Researcher: The target is L-2-amino-thiazoline-4-carboxylic acid hydrolase from Methanobacterium.

Target sequence: MINIDNFPVELRWKIAAQSASSLLLTHEKVYKDILGPDYKKIQPLMDTINYISWIQDGKNASILSKYLGLPAKTAEEIEKTNELISEILYGPEIKYKIVYTVGDHAKSQIISCPFLNRAKEIGLESKTLFENCNAYHETFVSNLNPKYTKKFTKAMCNGDEYCETCIELKNSFTE

Starting binder: GRRSLSDEEIKLIALLHFIIQVGWRKIFFSEFNDDDDDDGDFTIEDILKSEDGKMFLKALDKF

Co-folded model of the target and the binder:
Amino acid sequence: MINIDNFPVELRWKIAAQSASSLLLTHEKVYKDILGPDYKKIQPLMDTINYISWIQDGKNASILSKYLGLPAKTAEEIEKTNELISEILYGPEIKYKIVYTVGDHAKSQIISCPFLNRAKEIGLESKTLFENCNAYHETFVSNLNPKYTKKFTKAMCNGDEYCETCIELKNSFTE
Amino acid sequence: GRRSLSDEEIKLIALLHFIIQVGWRKIFFSEFNDDDDDDGDFTIEDILKSEDGKMFLKALDKF
Repeated sequence: MINIDNFPVELRWKIAAQSASSLLLTHEKVYKDILGPDYKKIQPLMDTINYISWIQDGKNASILSKYLGLPAKTAEEIEKTNELISEILYGPEIKYKIVYTVGDHAKSQIISCPFLNRAKEIGLESKTLFENCNAYHETFVSNLNPKYTKKFTKAMCNGDEYCETCIELKNSFTE
Repeated sequence: GRRSLSDEEIKLIALLHFIIQVGWRKIFFSEFNDDDDDDGDFTIEDILKSEDGKMFLKALDKF
């Protein structure tokens, strides 16, 4: 008799995670296709809903991280926690070129993004993908540890070769 | 061609979409939240009174 244990856990996880990243982008594509010229009328409202949704996703990622007991006392711990949570939620597609720490600053360079991959696959050109991604990450880090922030210095969805981020103390907490 | 949507039809579509997007996210992550202040109630009024609801309603007012 066939049951779930006949299928590798990695395959099951990969399929579920790809569904999660697809769902975040599919609504924008569907509304654009169905509404045609009228999409411009609704776009400011849809952009707001998407922004709020990505912020809520960042909050939920921080809740899950705390539930799993993942560490968040330093920039290095927050970066590693972010990498784990991102892989759990969105699958093994995320690829890092460089991850390193100098003092209480953690830098990462990302060369494969599931959300950009999904957008390309469905032919979606999203002008708000970076803004939403930035909102997600700032919210996640700030809710995980309010002394820290995350900044993007490069983003593939803006045309850069790779994404580059730094996790660091907020200015009000330096020194 | 196709009939253009009225402003009221557009506002209704956006409102319904907002409620769906916020509502399912709250449900899916509720079991991981140790905050007892979340009583688990799911009403449209609760969604609209939230901080996220206030942000959306501000955008709707500008429409």

Modeller: All structures and outcomes here are computed predictions, not measurements.

Researcher: Were the binder to carry Gln21Met, how would it fare against the starting design, our reference?

Modeller: It is predicted to do worse. Gln21, in the binder's first helix, hydrogen-bonds to target His27 and rests against Ile49. Methionine touches both but loses the hydrogen bond, which probably explains the drop.

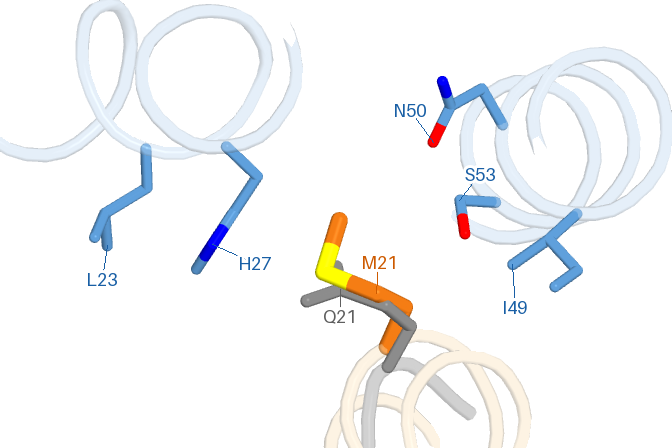
Gln21Met near target His27 and Ile49, with the old side chain gray, the new one orange and target residues blue. Only one of the repeated predictions is pictured each time, with dashes for its possible hydrogen bonds; only those that persist from model to model count as bonds in the text.

Researcher: Should Asp61Asn go into affinity maturation?

Modeller: It's optional; predicted binding is about the same. Neither side chain at this third-helix position makes steady contact with the target, so the charge seems to matter little.

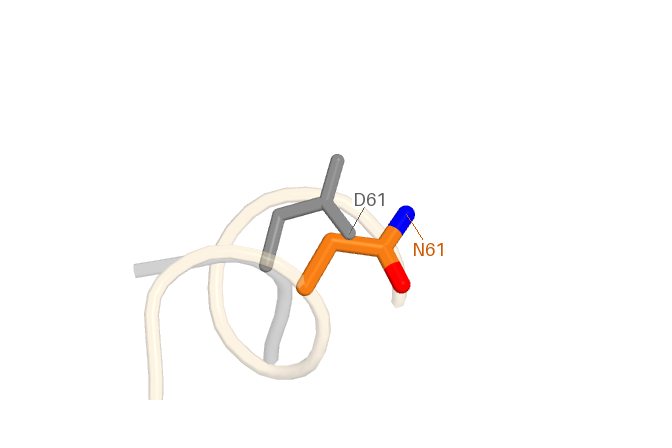
Asp61Asn, with no target residue close enough to draw.

Researcher: How does Leu5Ala alter the interaction?

Modeller: The modelled interaction is essentially unaltered. This residue, in the binder's opening loop, hydrogen-bonds to target Asp38 through the backbone, which needs no long side chain. Alanine keeps that bond and adds one to Lys41.

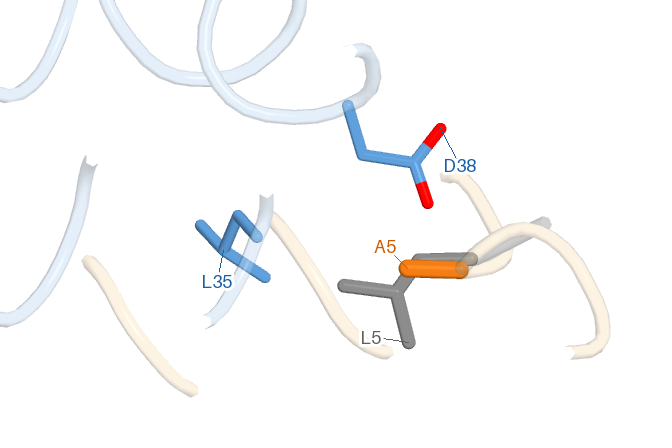
Leu5Ala near target Leu35 and Asp38.

Researcher: Is Met55Gln bad news for binding?

Modeller: Neither good nor bad, as predicted. From the binder's third helix, Met55 lies against target Tyr51 and Ile52. The more polar glutamine keeps only Ile52, suggesting that the tyrosine contact is dispensable.

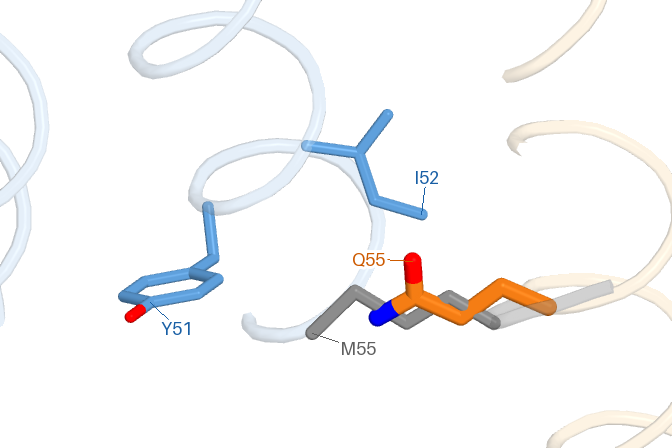
Met55Gln beside target Tyr51 and Ile52.

Researcher: With Leu5Ile, does the binder hold on any differently?

Modeller: Not really; the expected hold is as before. Isoleucine makes the same backbone bonds as alanine and also leans on target Asp38. Again, the backbone appears to matter more than the side chain.

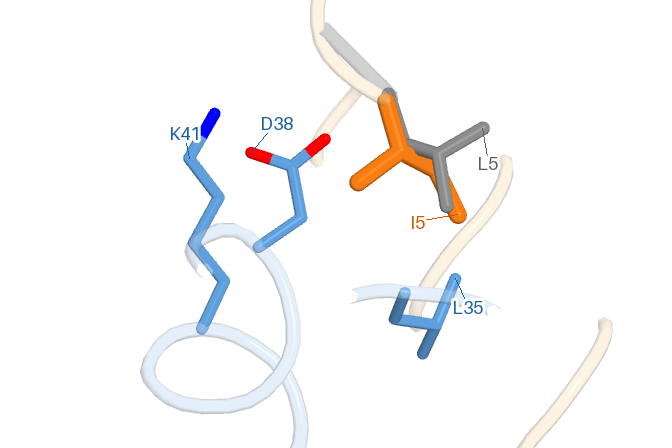
Leu5Ile near target Leu35, Asp38 and Lys41.

Researcher: Is Val22Met harmful or helpful?

Modeller: Helpful, by the prediction. Val22, in the binder's first helix, only grazes target Ile52 and Gln56. The longer, flexible methionine settles against Ile52 and Ser53, plausibly filling space that valine cannot reach. This mutant becomes the reference.

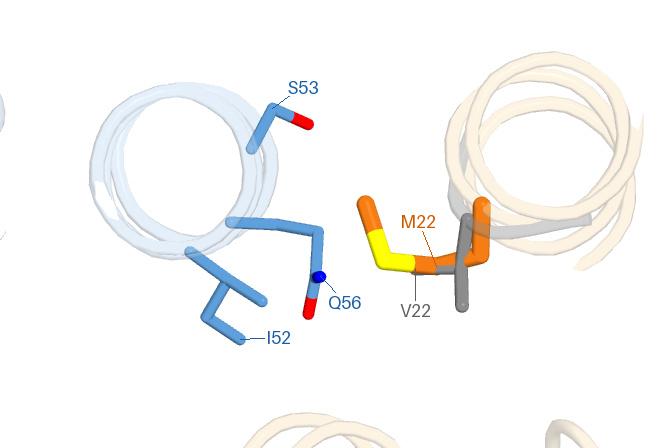
Val22Met near target Ile52, Ser53 and Gln56.

Researcher: How would Asp52Pro fare against that new reference?

Modeller: It is predicted to do better. Asp52, in the binder's third helix, sits against target Ile52, whereas proline just brushes Ile52 and Gln56. Elsewhere, binder Leu5 gains a backbone bond to target Lys41, and binder Phe29 loses target Leu89. These contacts don't readily explain the gain. Removing a charge beside a hydrophobic residue may help, as may stiffening the backbone. The reference now carries Val22Met/Asp52Pro.

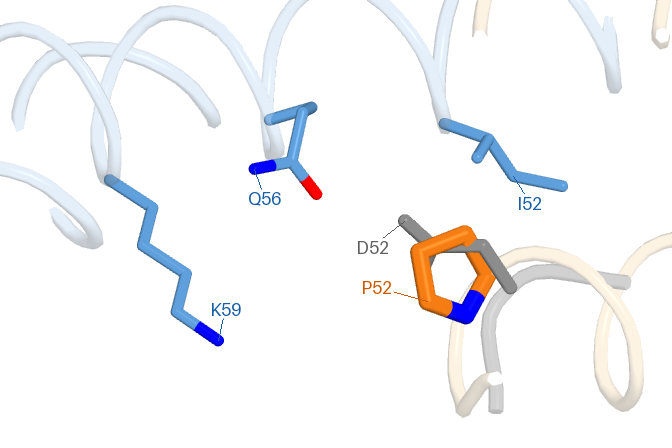
Asp52Pro near target Ile52, Gln56 and Lys59.

Researcher: Should Ile10Glu go into affinity maturation?

Modeller: No; it is predicted to undermine binding severely. Ile10, in the binder's first helix, nestles against target Lys41 and Ile42. Glutamate keeps both contacts and forms a salt bridge with Lys41, but placing a charge against Ile42 probably costs more than the bridge repays. Among other shifts, binder Ser4 loses its hydrogen bonds to target Asp38 and Lys41, and binder Gln21 trades target Ile49 for Leu24.

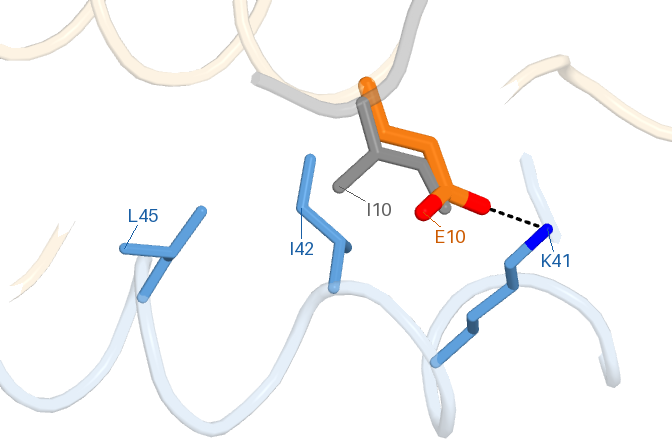
Ile10Glu near target Lys41, Ile42 and Leu45.

Researcher: What does Ile10Asp do to the interaction?

Modeller: The modelled interaction is diminished, though less than with glutamate. Aspartate also pairs with target Lys41 and touches Ile42, and the binder's Ser4 and Gln21 change in the same way. Even a further salt bridge, from binder Asp7 to Lys41, doesn't compensate. This spot seems to disfavor acids despite the nearby lysine.

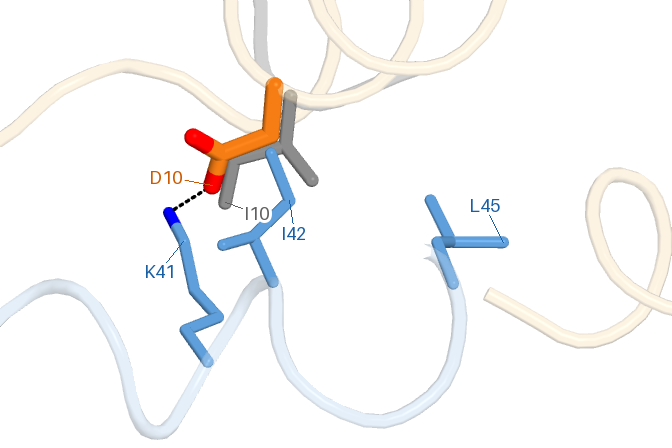
Ile10Asp near target Lys41, Ile42 and Leu45.

Researcher: Is Phe56Met bad news?

Modeller: Yes, predicted binding is weaker. Phe56, in the binder's third helix, presses against target Ile49. Methionine reaches both Ile49 and Leu45, while the binder's opening loop loses hydrogen bonds to target Asp38 and Lys41. A broad, rigid ring may fit this hydrophobic surface better than a flexible chain that touches more residues.

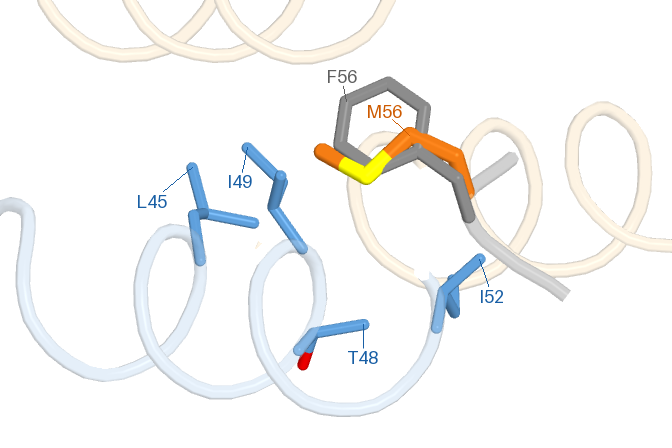
Phe56Met near target Leu45, Thr48, Ile49 and Ile52.

Researcher: Does the binder hold on any differently with Lys49Ala?

Modeller: Not according to the prediction. The binder's Lys49 is in its second helix and has no lasting contact with the target. Neither does alanine, so the interface has little to lose or gain.

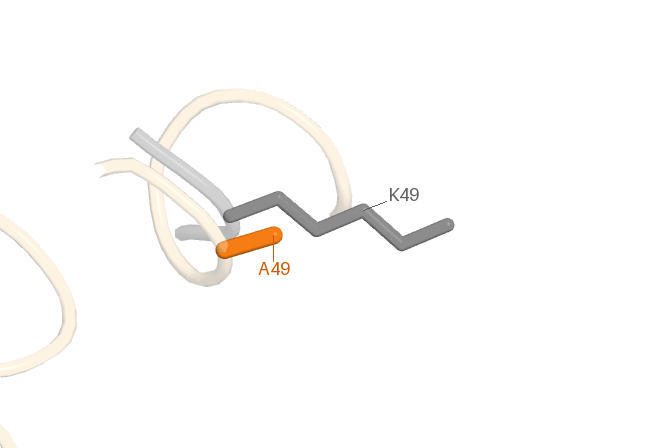
Lys49Ala, with no target residue close enough to draw.

Researcher: Is His17Glu harmful or helpful?

Modeller: Neither, in the prediction. His17, in the binder's first helix, fits among target His27, Tyr31, Met46 and Ile49, and hydrogen-bonds to Tyr31. Glutamate preserves all of that and adds a hydrogen bond to His27. Having two polar partners may offset the cost of tucking in a charge.

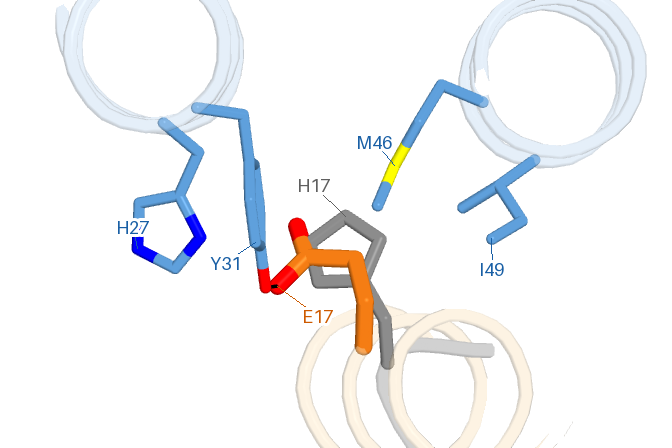
His17Glu among target His27, Tyr31, Met46 and Ile49.

Researcher: How would Phe63Val compare with the reference?

Modeller: It is predicted to be on par. Phe63, the binder's last residue, touches target Leu45, and so does valine. A smaller hydrophobic side chain seems sufficient here.

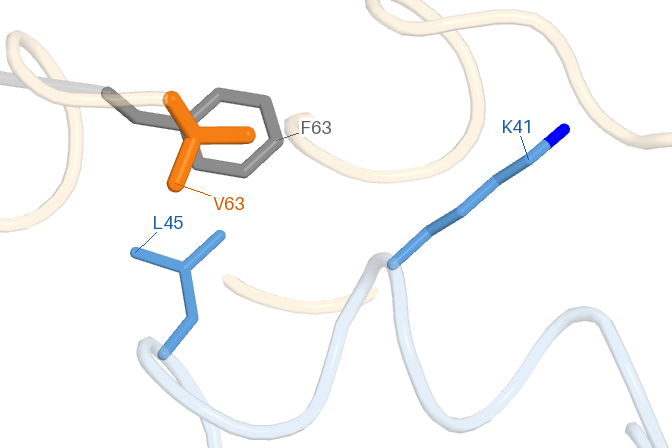
Phe63Val near target Lys41 and Leu45.

Researcher: Should Ile10Tyr go into affinity maturation?

Modeller: It's optional; computed binding is about level. Like isoleucine, tyrosine lies against target Lys41 and Ile42, presumably offering an uncharged, largely nonpolar surface. The binder's Ser4 loses its hydrogen bonds here too, as does Leu5 its bond to target Lys41. Losing the Ser4 bonds is therefore unlikely to explain, on its own, why the acids fare worse.

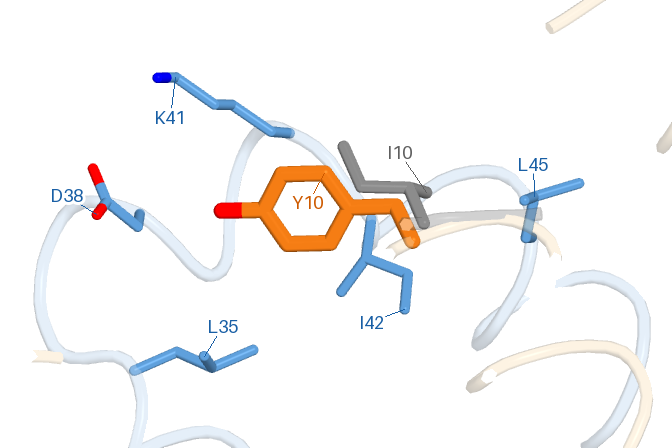
Ile10Tyr near target Leu35, Asp38, Lys41, Ile42 and Leu45.

Researcher: How does Met55His alter the interaction?

Modeller: It is predicted to stay much the same. In the current reference, binder Met55 touches only target Ile52, and histidine keeps that contact. Target Lys41 gains a contact with binder Phe63 and loses its bond to binder Ser4. As with glutamine, position 55 appears to tolerate a polar residue.

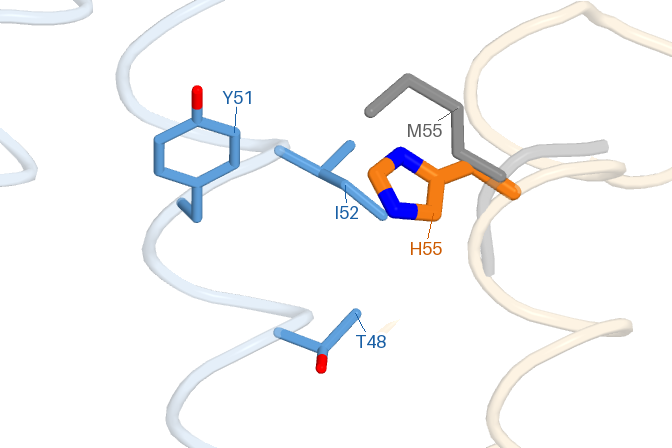
Met55His near target Thr48, Tyr51 and Ile52.

Researcher: Is Arg25Pro bad news?

Modeller: Yes, the predicted loss is large. Arg25, in the binder's first helix, stretches along target Ser53 and Gln56 and forms a salt bridge with Asp57. Proline gives up all of this and only skims Asn60. It also lacks the backbone NH that a helix needs, so lost contacts and helix distortion could both contribute.

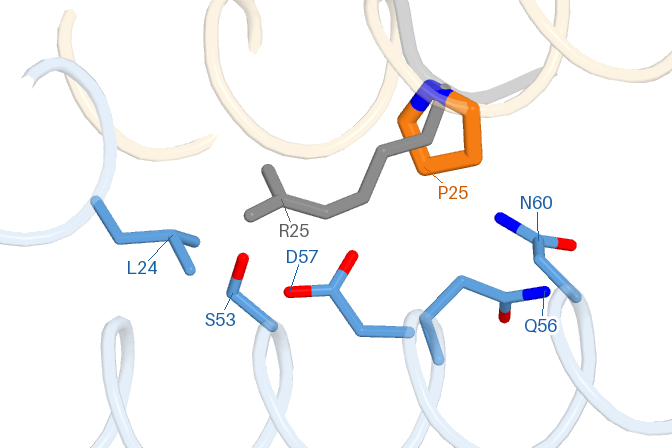
Arg25Pro near target Leu24, Ser53, Gln56, Asp57 and Asn60.

Researcher: Which design comes out best overall?

Modeller: The Val22Met/Asp52Pro mutant, which is predicted to bind better than the starting design and has a confidently modelled interface.

Final binder: GRRSLSDEEIKLIALLHFIIQMGWRKIFFSEFNDDDDDDGDFTIEDILKSEPGKMFLKALDKF

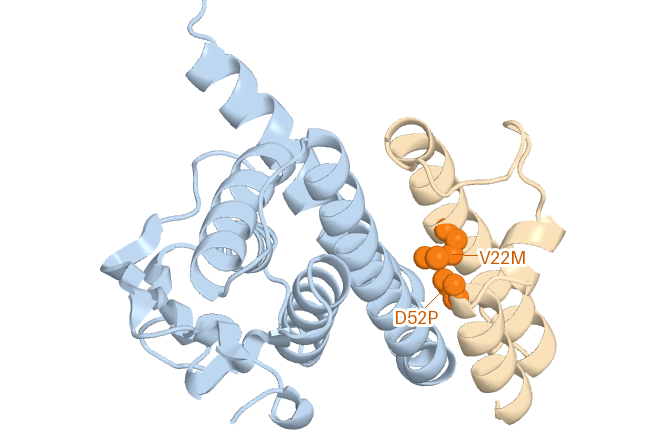
The final complex, with the target pale blue, the binder pale orange and the side chains that differ from the start as orange spheres.

Researcher: What does this target want from a binder?

Modeller: The predictions favor hydrophobic cover for the target's helical stretch of Ile42, Leu45, Ile49 and Ile52, supplied by the binder's first and third helices. On the binder, that means an uncharged residue such as isoleucine or tyrosine at 10, methionine's reach at 22 and phenylalanine's ring at 56. Proline is preferred to aspartate at 52, for uncertain reasons. Binder Phe18, Phe32 and Leu60 also make hydrophobic contacts, but no mutant tests them.

The favored polar residues on the binder are arginine at 25, facing target Asp57, and histidine or glutamate at 17, bonding to target Tyr31. Glutamine is preferred to methionine at 21, although its bond to target His27 is absent from the final model. Binder positions 5, 49, 55, 61 and 63 tolerate the edits tried.

The predictions argue most strongly against an acid at binder position 10, especially glutamate, and against proline at 25. They also suggest that an added salt bridge or contact is no gain in itself when the side chain suits its surroundings poorly.